# Variants of a minibinder against the kinase BtrW

The target is the serine/threonine-protein kinase BtrW from Ruminococcus.

Target sequence: MPIVCVDAVKENLPNVIEFATKTLGENADGKLIFELELICEEVFVNICNYAYGENVGKAEIEVSKLSDSIVIKFIDSGKKFNPLEIAEPNIHAPLEERSIGGLGIFMTKKLSDALSYERSNGKNIFTITKNF

Starting binder sequence: ELRRFLRVENRDGEVFMLVERGRVILLLPTGRDAERLRDYFRSLGIPGMRIELFPDEDDLDSDALLAFYLSSEEAAERVAAEVVRVIESQ

Backbone model:
Amino acid sequence: MPIVCVDAVKENLPNVIEFATKTLGENADGKLIFELELICEEVFVNICNYAYGENVGKAEIEVSKLSDSIVIKFIDSGKKFNPLEIAEPNIHAPLEERSIGGLGIFMTKKLSDALSYERSNGKNIFTITKNF
Amino acid sequence: ELRRFLRVENRDGEVFMLVERGRVILLLPTGRDAERLRDYFRSLGIPGMRIELFPDEDDLDSDALLAFYLSSEEAAERVAAEVVRVIESQ
């Protein structure tokens, strides 16, 4: 099962995206690639910003290609946090308030076919599934 | 670096907008909506703006991703405000 481990720093986002999109192979199309780029960016950048406080920790990205979908797991050893519990954004709030939490994961929910969160053995495991 | 997300409603459904780092990314309920916005913004002749539309074919009834790339965060904020104005005027 393909897996990559990188420092959870924003400079590694291109490596994460490349790893995930290369797994698509012949199933890659422009829209699917762009959607995966957005999903990876939101999930990985959240790990970079929030999982380890001021410290630099690791993020593991595990990619599985099934016959009709791709499954990506984002794994960190940071503090316990389930982003799926963030309330749906208020569409009448000012733009500044809408950009603080919730909105990015909401976009990820719209682009993904399935999302799940698990806390296991001191790790956060965030799983996305995208059909193709 | 500020990330901004917006949900706006039009006649065809919900439009989701991400504004950050000199770009405006839209998830639109139809390709028709996306082509209309692309054509409008293209006609404005905004310097340095690049536009991508997915899917880039005639599938007008499926959802679409439309991305505007601007030369600055300020330009992206102005485009985002204009997007909201256009959608809400419909």

All structures and outcomes here are computed, with each variant judged by how its modelled interface scores rather than by experiment.

## The target's helical face and its surroundings

Binder L27 lies against target M107, and binder F54 against target G30, K31 and F34. What does L27->E + F54->R do?

Prediction: Computed binding drops sharply, and the binder has no reliable placement. Charges probably suit these largely nonpolar contacts poorly, though either change could be responsible.

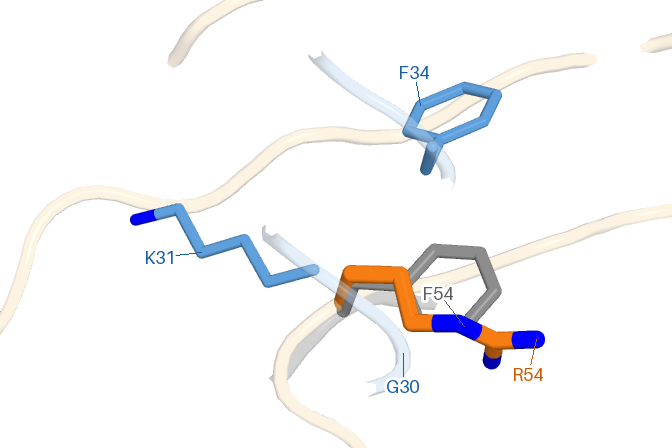
F54->R beside target G30, K31 and F34, with the old side chain gray, the new one orange and target residues blue. Only one of the repeated predictions is pictured each time, with dashes for its possible hydrogen bonds; only those that persist from model to model count as bonds in the text.

Binder R21 forms a salt bridge with target E41, while binder A64 grazes target K31. How does R21->A + A64->L fare?

Prediction: It is far inferior by the score, with an uncertain binding mode. The cause may be the lost charge pair, crowding by leucine, or both.

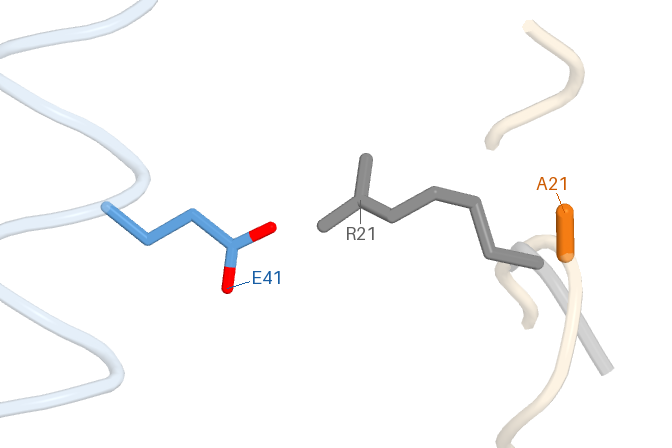
R21->A beside target E41.

Binder E14 has no consistent partner on the target, and binder I25 rests on target F34 and L38. What follows from E14->W + I25->V?

Prediction: A weaker binder is expected, and its position is unresolved. Valine may cover the hydrophobic patch less fully, but the tryptophan's effect cannot be separated out.

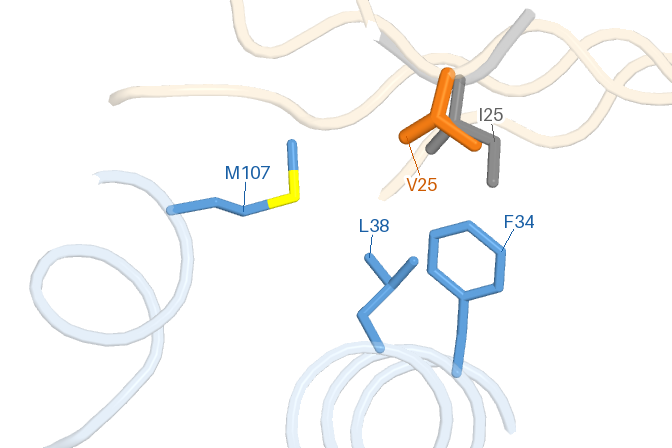
I25->V near target F34, L38 and M107.

Binder E1 only brushes target K10. Does E1->D matter?

Prediction: The change is predicted to be neutral and is not kept. D1 has no persistent target contact, and binder R4 leaves target S99. Shortening an exposed terminal acid plausibly matters little.

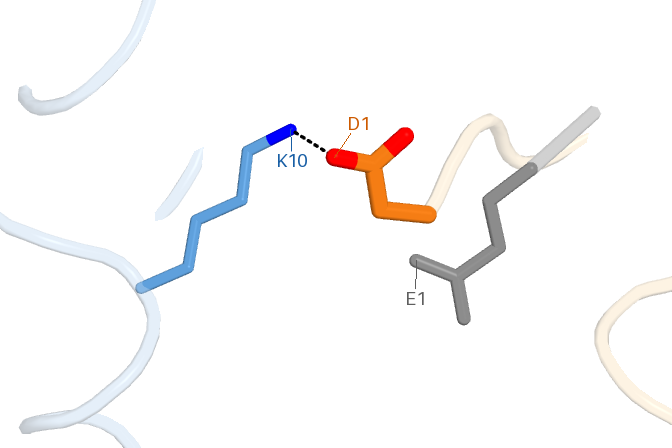
E1->D near target K10, with the old binder superimposed on the new pose.

Binder R23 pairs with the charge of target E41, while binder E14 has no regular contact. What is the effect of E14->K + R23->K?

Prediction: Computed binding goes down, and no dependable complex emerges. Lysine keeps the charge at 23 but may lack arginine's reach; reversing the charge at 14 could also contribute.

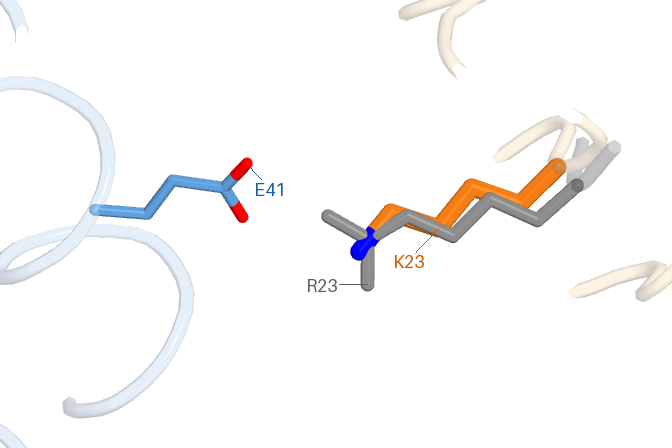
R23->K beside target E41.

## The target's long loop and neighboring helices

The starting sequence is still the best design so far. Its R7 forms a salt bridge with target E88 and leans on target I91. What happens with R7->V?

Prediction: The change is predicted to be beneficial and is carried forward. V7 retains the I91 contact without the salt bridge, while binder R4 and F16 lose their packing against target S99 and F106, respectively. A compact, strand-favoring side chain may suit this spot better than a flexible, charged one.

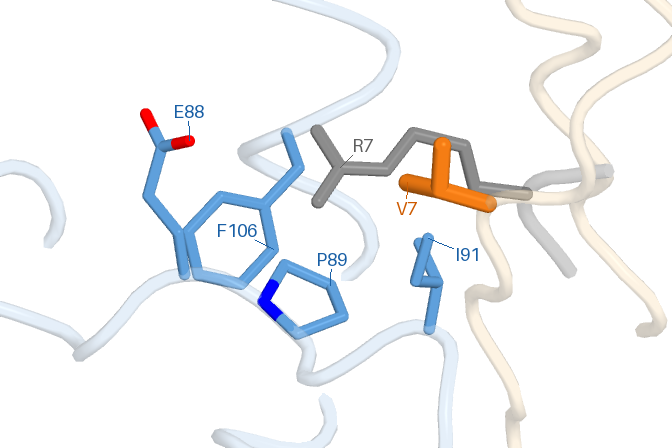
R7->V among target E88, P89, I91 and F106.

Binder L18 lightly contacts target E42, G104 and M107, and binder Y69 skims target F34. How does L18->K + Y69->V compare with the best design so far?

Prediction: The pair is predicted to be very harmful, leaving the binder's placement in doubt. Lysine may bury a charge near M107, or losing the tyrosine ring may disturb the binder's sheet.

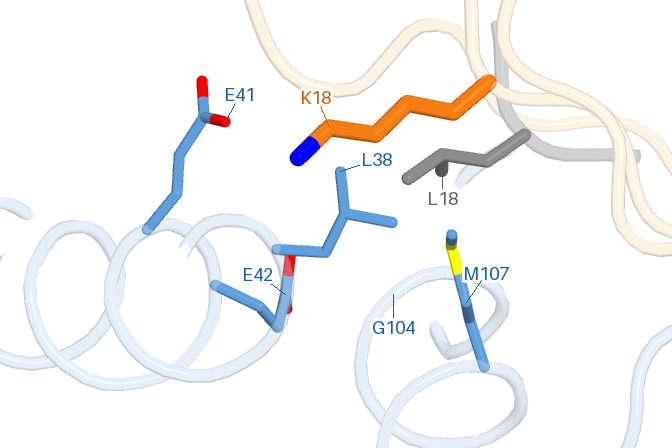
L18->K near target L38, E41, E42, G104 and M107.

Binder R3 makes a salt bridge with target E42, and binder A67 just reaches target F34. What does R3->S + A67->P do?

Prediction: Computed binding rises greatly, and both changes join V7 in the best design so far. S3 makes a backbone-to-backbone hydrogen bond with target S99, and P67 sits against F34. Binder L2 gains target I100, binder L18 settles on target G104, and binder R23 bridges to E42, although binder P55 loosens from target K31. Serine may let the binder's N-terminus approach the loop while proline adds nonpolar contact, but neither can be credited alone.

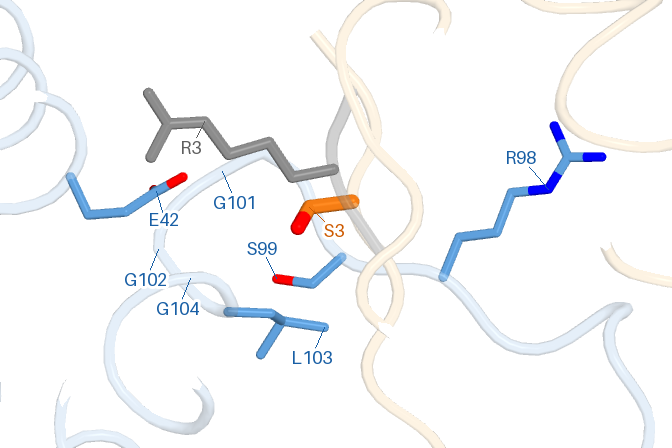
R3->S beside target E42, R98, S99 and G101 through G104.

Binder L27 now only grazes target M107, K110 and L111, while binder F54 still covers target G30, K31 and F34. What about L27->E + F54->Q?

Prediction: A much weaker binder is expected, with no trustworthy arrangement of the chains. Glutamine at 54 does not rescue the combination, so the fault may lie with E27, the missing aromatic ring, or both.

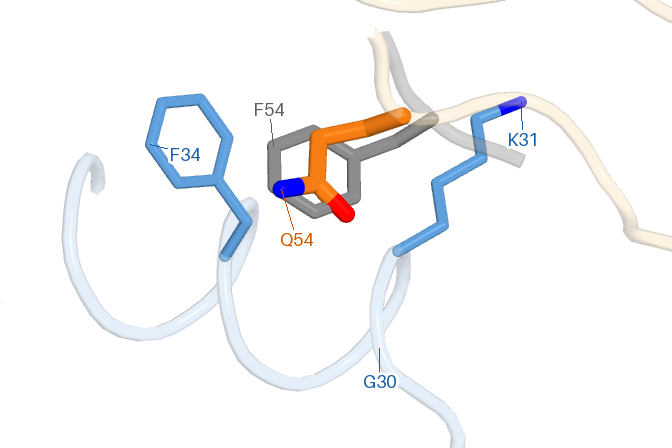
F54->Q beside target G30, K31 and F34.

Binder P55 sits in a loop, in marginal contact with target K31. How does P55->A fare?

Prediction: It is predicted to be strongly deleterious, and the binding mode becomes uncertain. The contacts do not explain this; proline's rigidity may hold neighboring binder F54 in place.

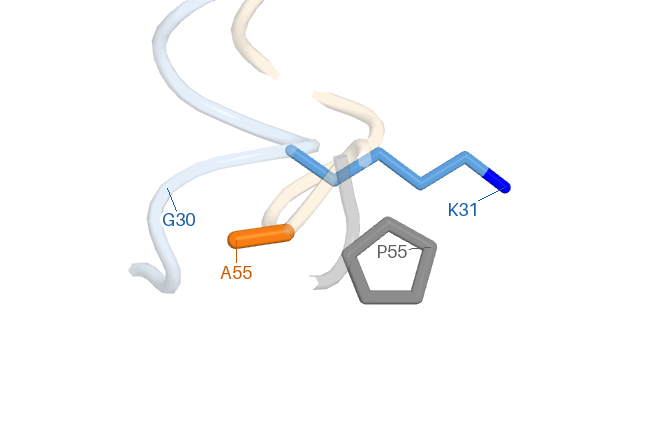
P55->A near target G30 and K31, with the variant superimposed on the earlier design's pose.

V84, in the binder's second helix, is just within reach of target L95. What does V84->L bring?

Prediction: Computed binding is essentially unchanged, so valine stays. Leucine does pack against L95, but extra contact at this edge apparently adds little.

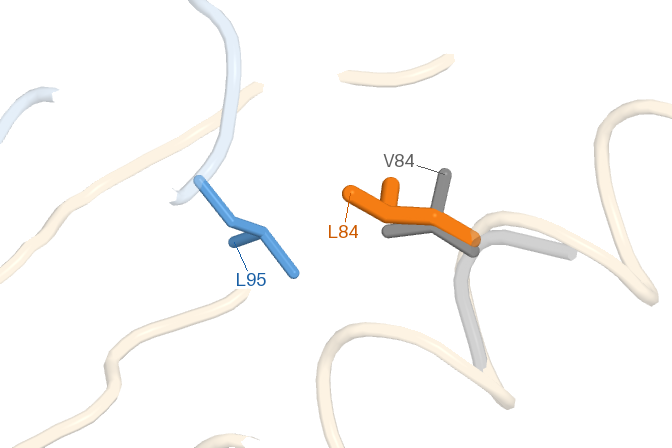
V84->L beside target L95.

Binder F5 nestles against target F106 and M107, and binder L27 brushes target M107, K110 and L111. What follows from F5->V + L27->V?

Prediction: This variant is far inferior by the score. Both valines keep those neighbors, and V5 adds target L103. Binder L6 and F16 gain contacts, but binder R4 loses its hydrogen bond to target L95 and its packing on target E96, and binder L18 leaves target G104. Smaller side chains may touch the same surface while filling it less well.

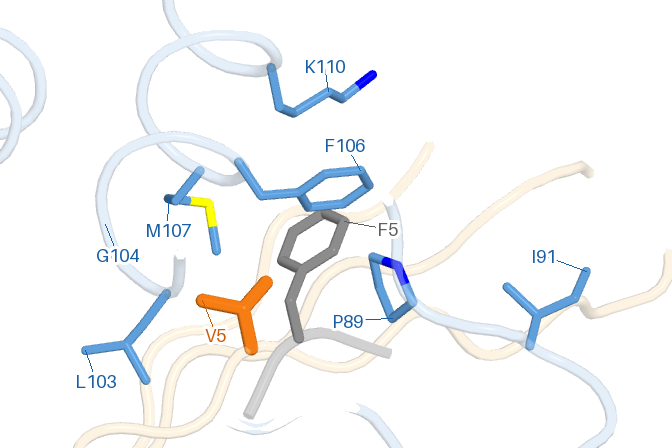
F5->V among target residues including L103, F106 and M107.

Binder R4 hydrogen-bonds to the backbone of target L95 and E97, and lies along target L95, E96 and the like-charged R98. What is the effect of R4->W?

Prediction: The change is predicted to be harmless but is not adopted. W4 rests on L95 and R98, and binder F5 gains target L103. Packing and relief of repulsion may offset the lost hydrogen bonds.

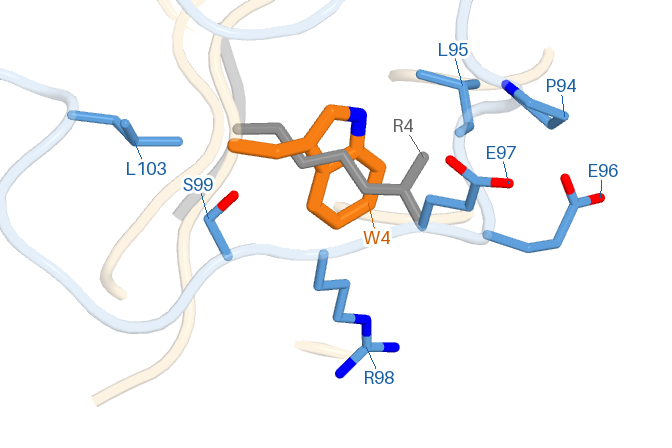
R4->W beside target P94 through S99 and L103.

## Around target K31 and K110

Binder L65 fits among target K31, F34, E35 and L111, while binder E77 skims target L95 and R98. How does L65->K + E77->Q fare?

Prediction: Computed binding falls steeply, and the binder cannot be placed reliably. A positive charge between hydrophobic residues and K31 is the likelier cause, though it is not tested alone.

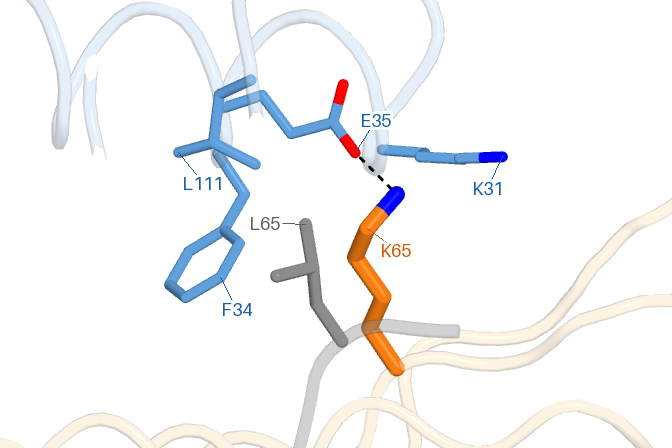
L65->K among target K31, F34, E35 and L111.

Binder D63 holds target K31 through a salt bridge and a backbone hydrogen bond, and binder F54 lies on target G30, K31 and F34. What does F54->R + D63->N do?

Prediction: The pair is predicted to be highly deleterious, with no well-defined complex. Adding a positive charge and removing a negative one probably both disfavor the approach to K31.

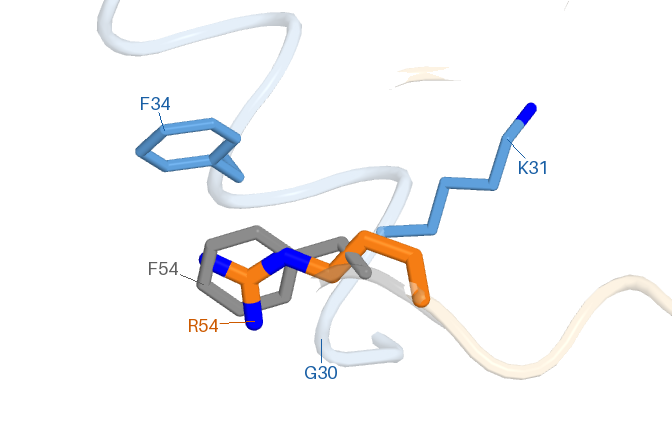
F54->R beside target G30, K31 and F34.

Binder F16 rests against target K110. Does F16->Y make a difference?

Prediction: The two are about level by the score, and phenylalanine is retained. Y16 keeps the packing and adds a hydrogen bond to K110; binder L6 gains target I91, while binder L2 loses target I100. Competition from water may limit the new bond's value.

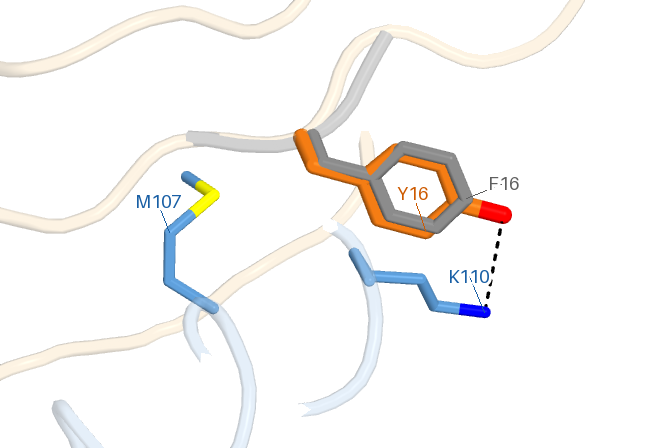
F16->Y near target M107 and K110.

## The loop's edge and the acidic patch

A80, in the binder's second helix, makes glancing contact with target L95. What happens with A80->V?

Prediction: A weaker binder is expected. V80 finds no lasting target contact, binder R4 loses its hold on L95, and binder L2 leaves target I100, despite new packing by binder F5, L18 and P55. The branched side chain may fit the helix poorly and shift the binder against the loop.

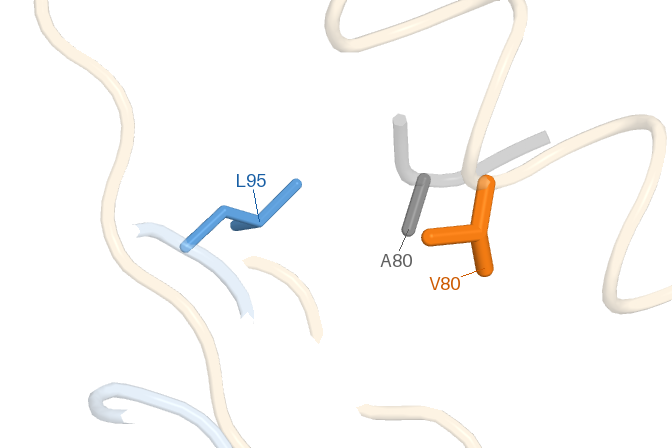
A80->V beside target L95.

Binder F5 lies on target F106 and M107, and binder E20 is near the like charge of target E42. What is the net effect of F5->D + E20->L?

Prediction: Computed binding goes far down. D5 contacts target L103 instead, and L20 meets target E41. Binder F16 and L27 gain packing, but binder L18, R23 and L65 lose target G104, E42 and L111, respectively. An acid in place of the aromatic ring probably outweighs any relief of repulsion at 20.

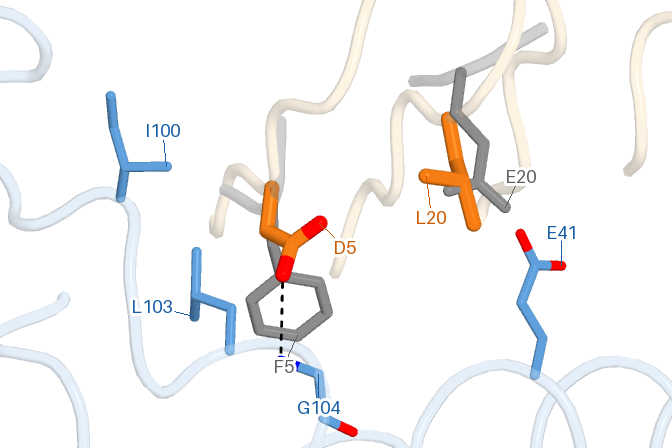
F5->D + E20->L near target E41, I100, L103 and G104, with the old binder superimposed on the new pose.

Binder V7 now both packs against target I91 and shares a backbone hydrogen bond with it. How does V7->Y fare?

Prediction: The change is predicted to be harmful. Y7 still touches I91, but the hydrogen bond disappears, as does binder L2's contact with target I100. Like arginine, tyrosine may be too large for a close approach to the loop.

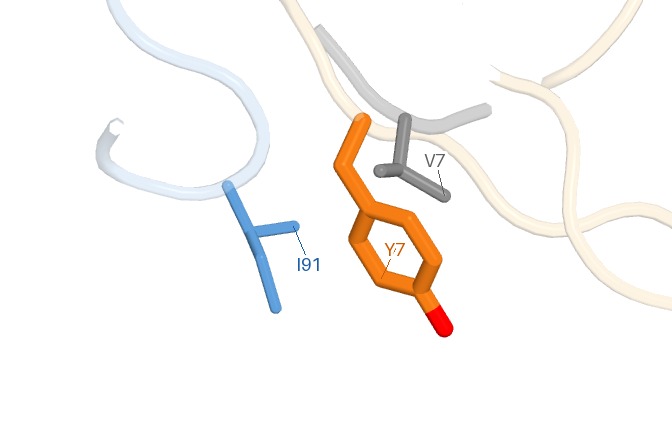
V7->Y beside target I91.

## The whole interface

The best design overall carries R3->S + R7->V + A67->P and is predicted to bind far better than the start.

Final binder sequence: ELSRFLVVENRDGEVFMLVERGRVILLLPTGRDAERLRDYFRSLGIPGMRIELFPDEDDLDSDALLPFYLSSEEAAERVAAEVVRVIESQ

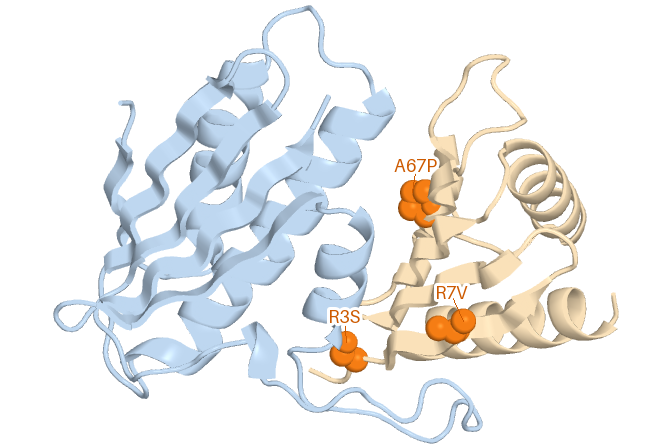
The final complex, with the target pale blue, the binder pale orange and side chains that differ from the start as orange spheres.

The predictions favor a nonpolar binder sheet against the target's helices. Binder I25, F54, L65 and P67 surround target F34, while binder F5 and L18 cover the region around target M107. Binder position 16 accepts phenylalanine or tyrosine against target K110. Complementary charges border this surface: binder R21 and R23 face target E41 and E42, and binder D63 faces target K31.

Along the target's loop, the predictions favor compact side chains and backbone pairing, with binder V7 against target I91 and binder S3, tested only alongside P67, against target S99. Binder position 4 tolerates arginine or tryptophan.

They disfavor charged or smaller replacements in the nonpolar sheet, although that evidence comes from paired changes. Single changes argue for keeping binder P55, leaving binder A80 small and avoiding bulk at binder position 7.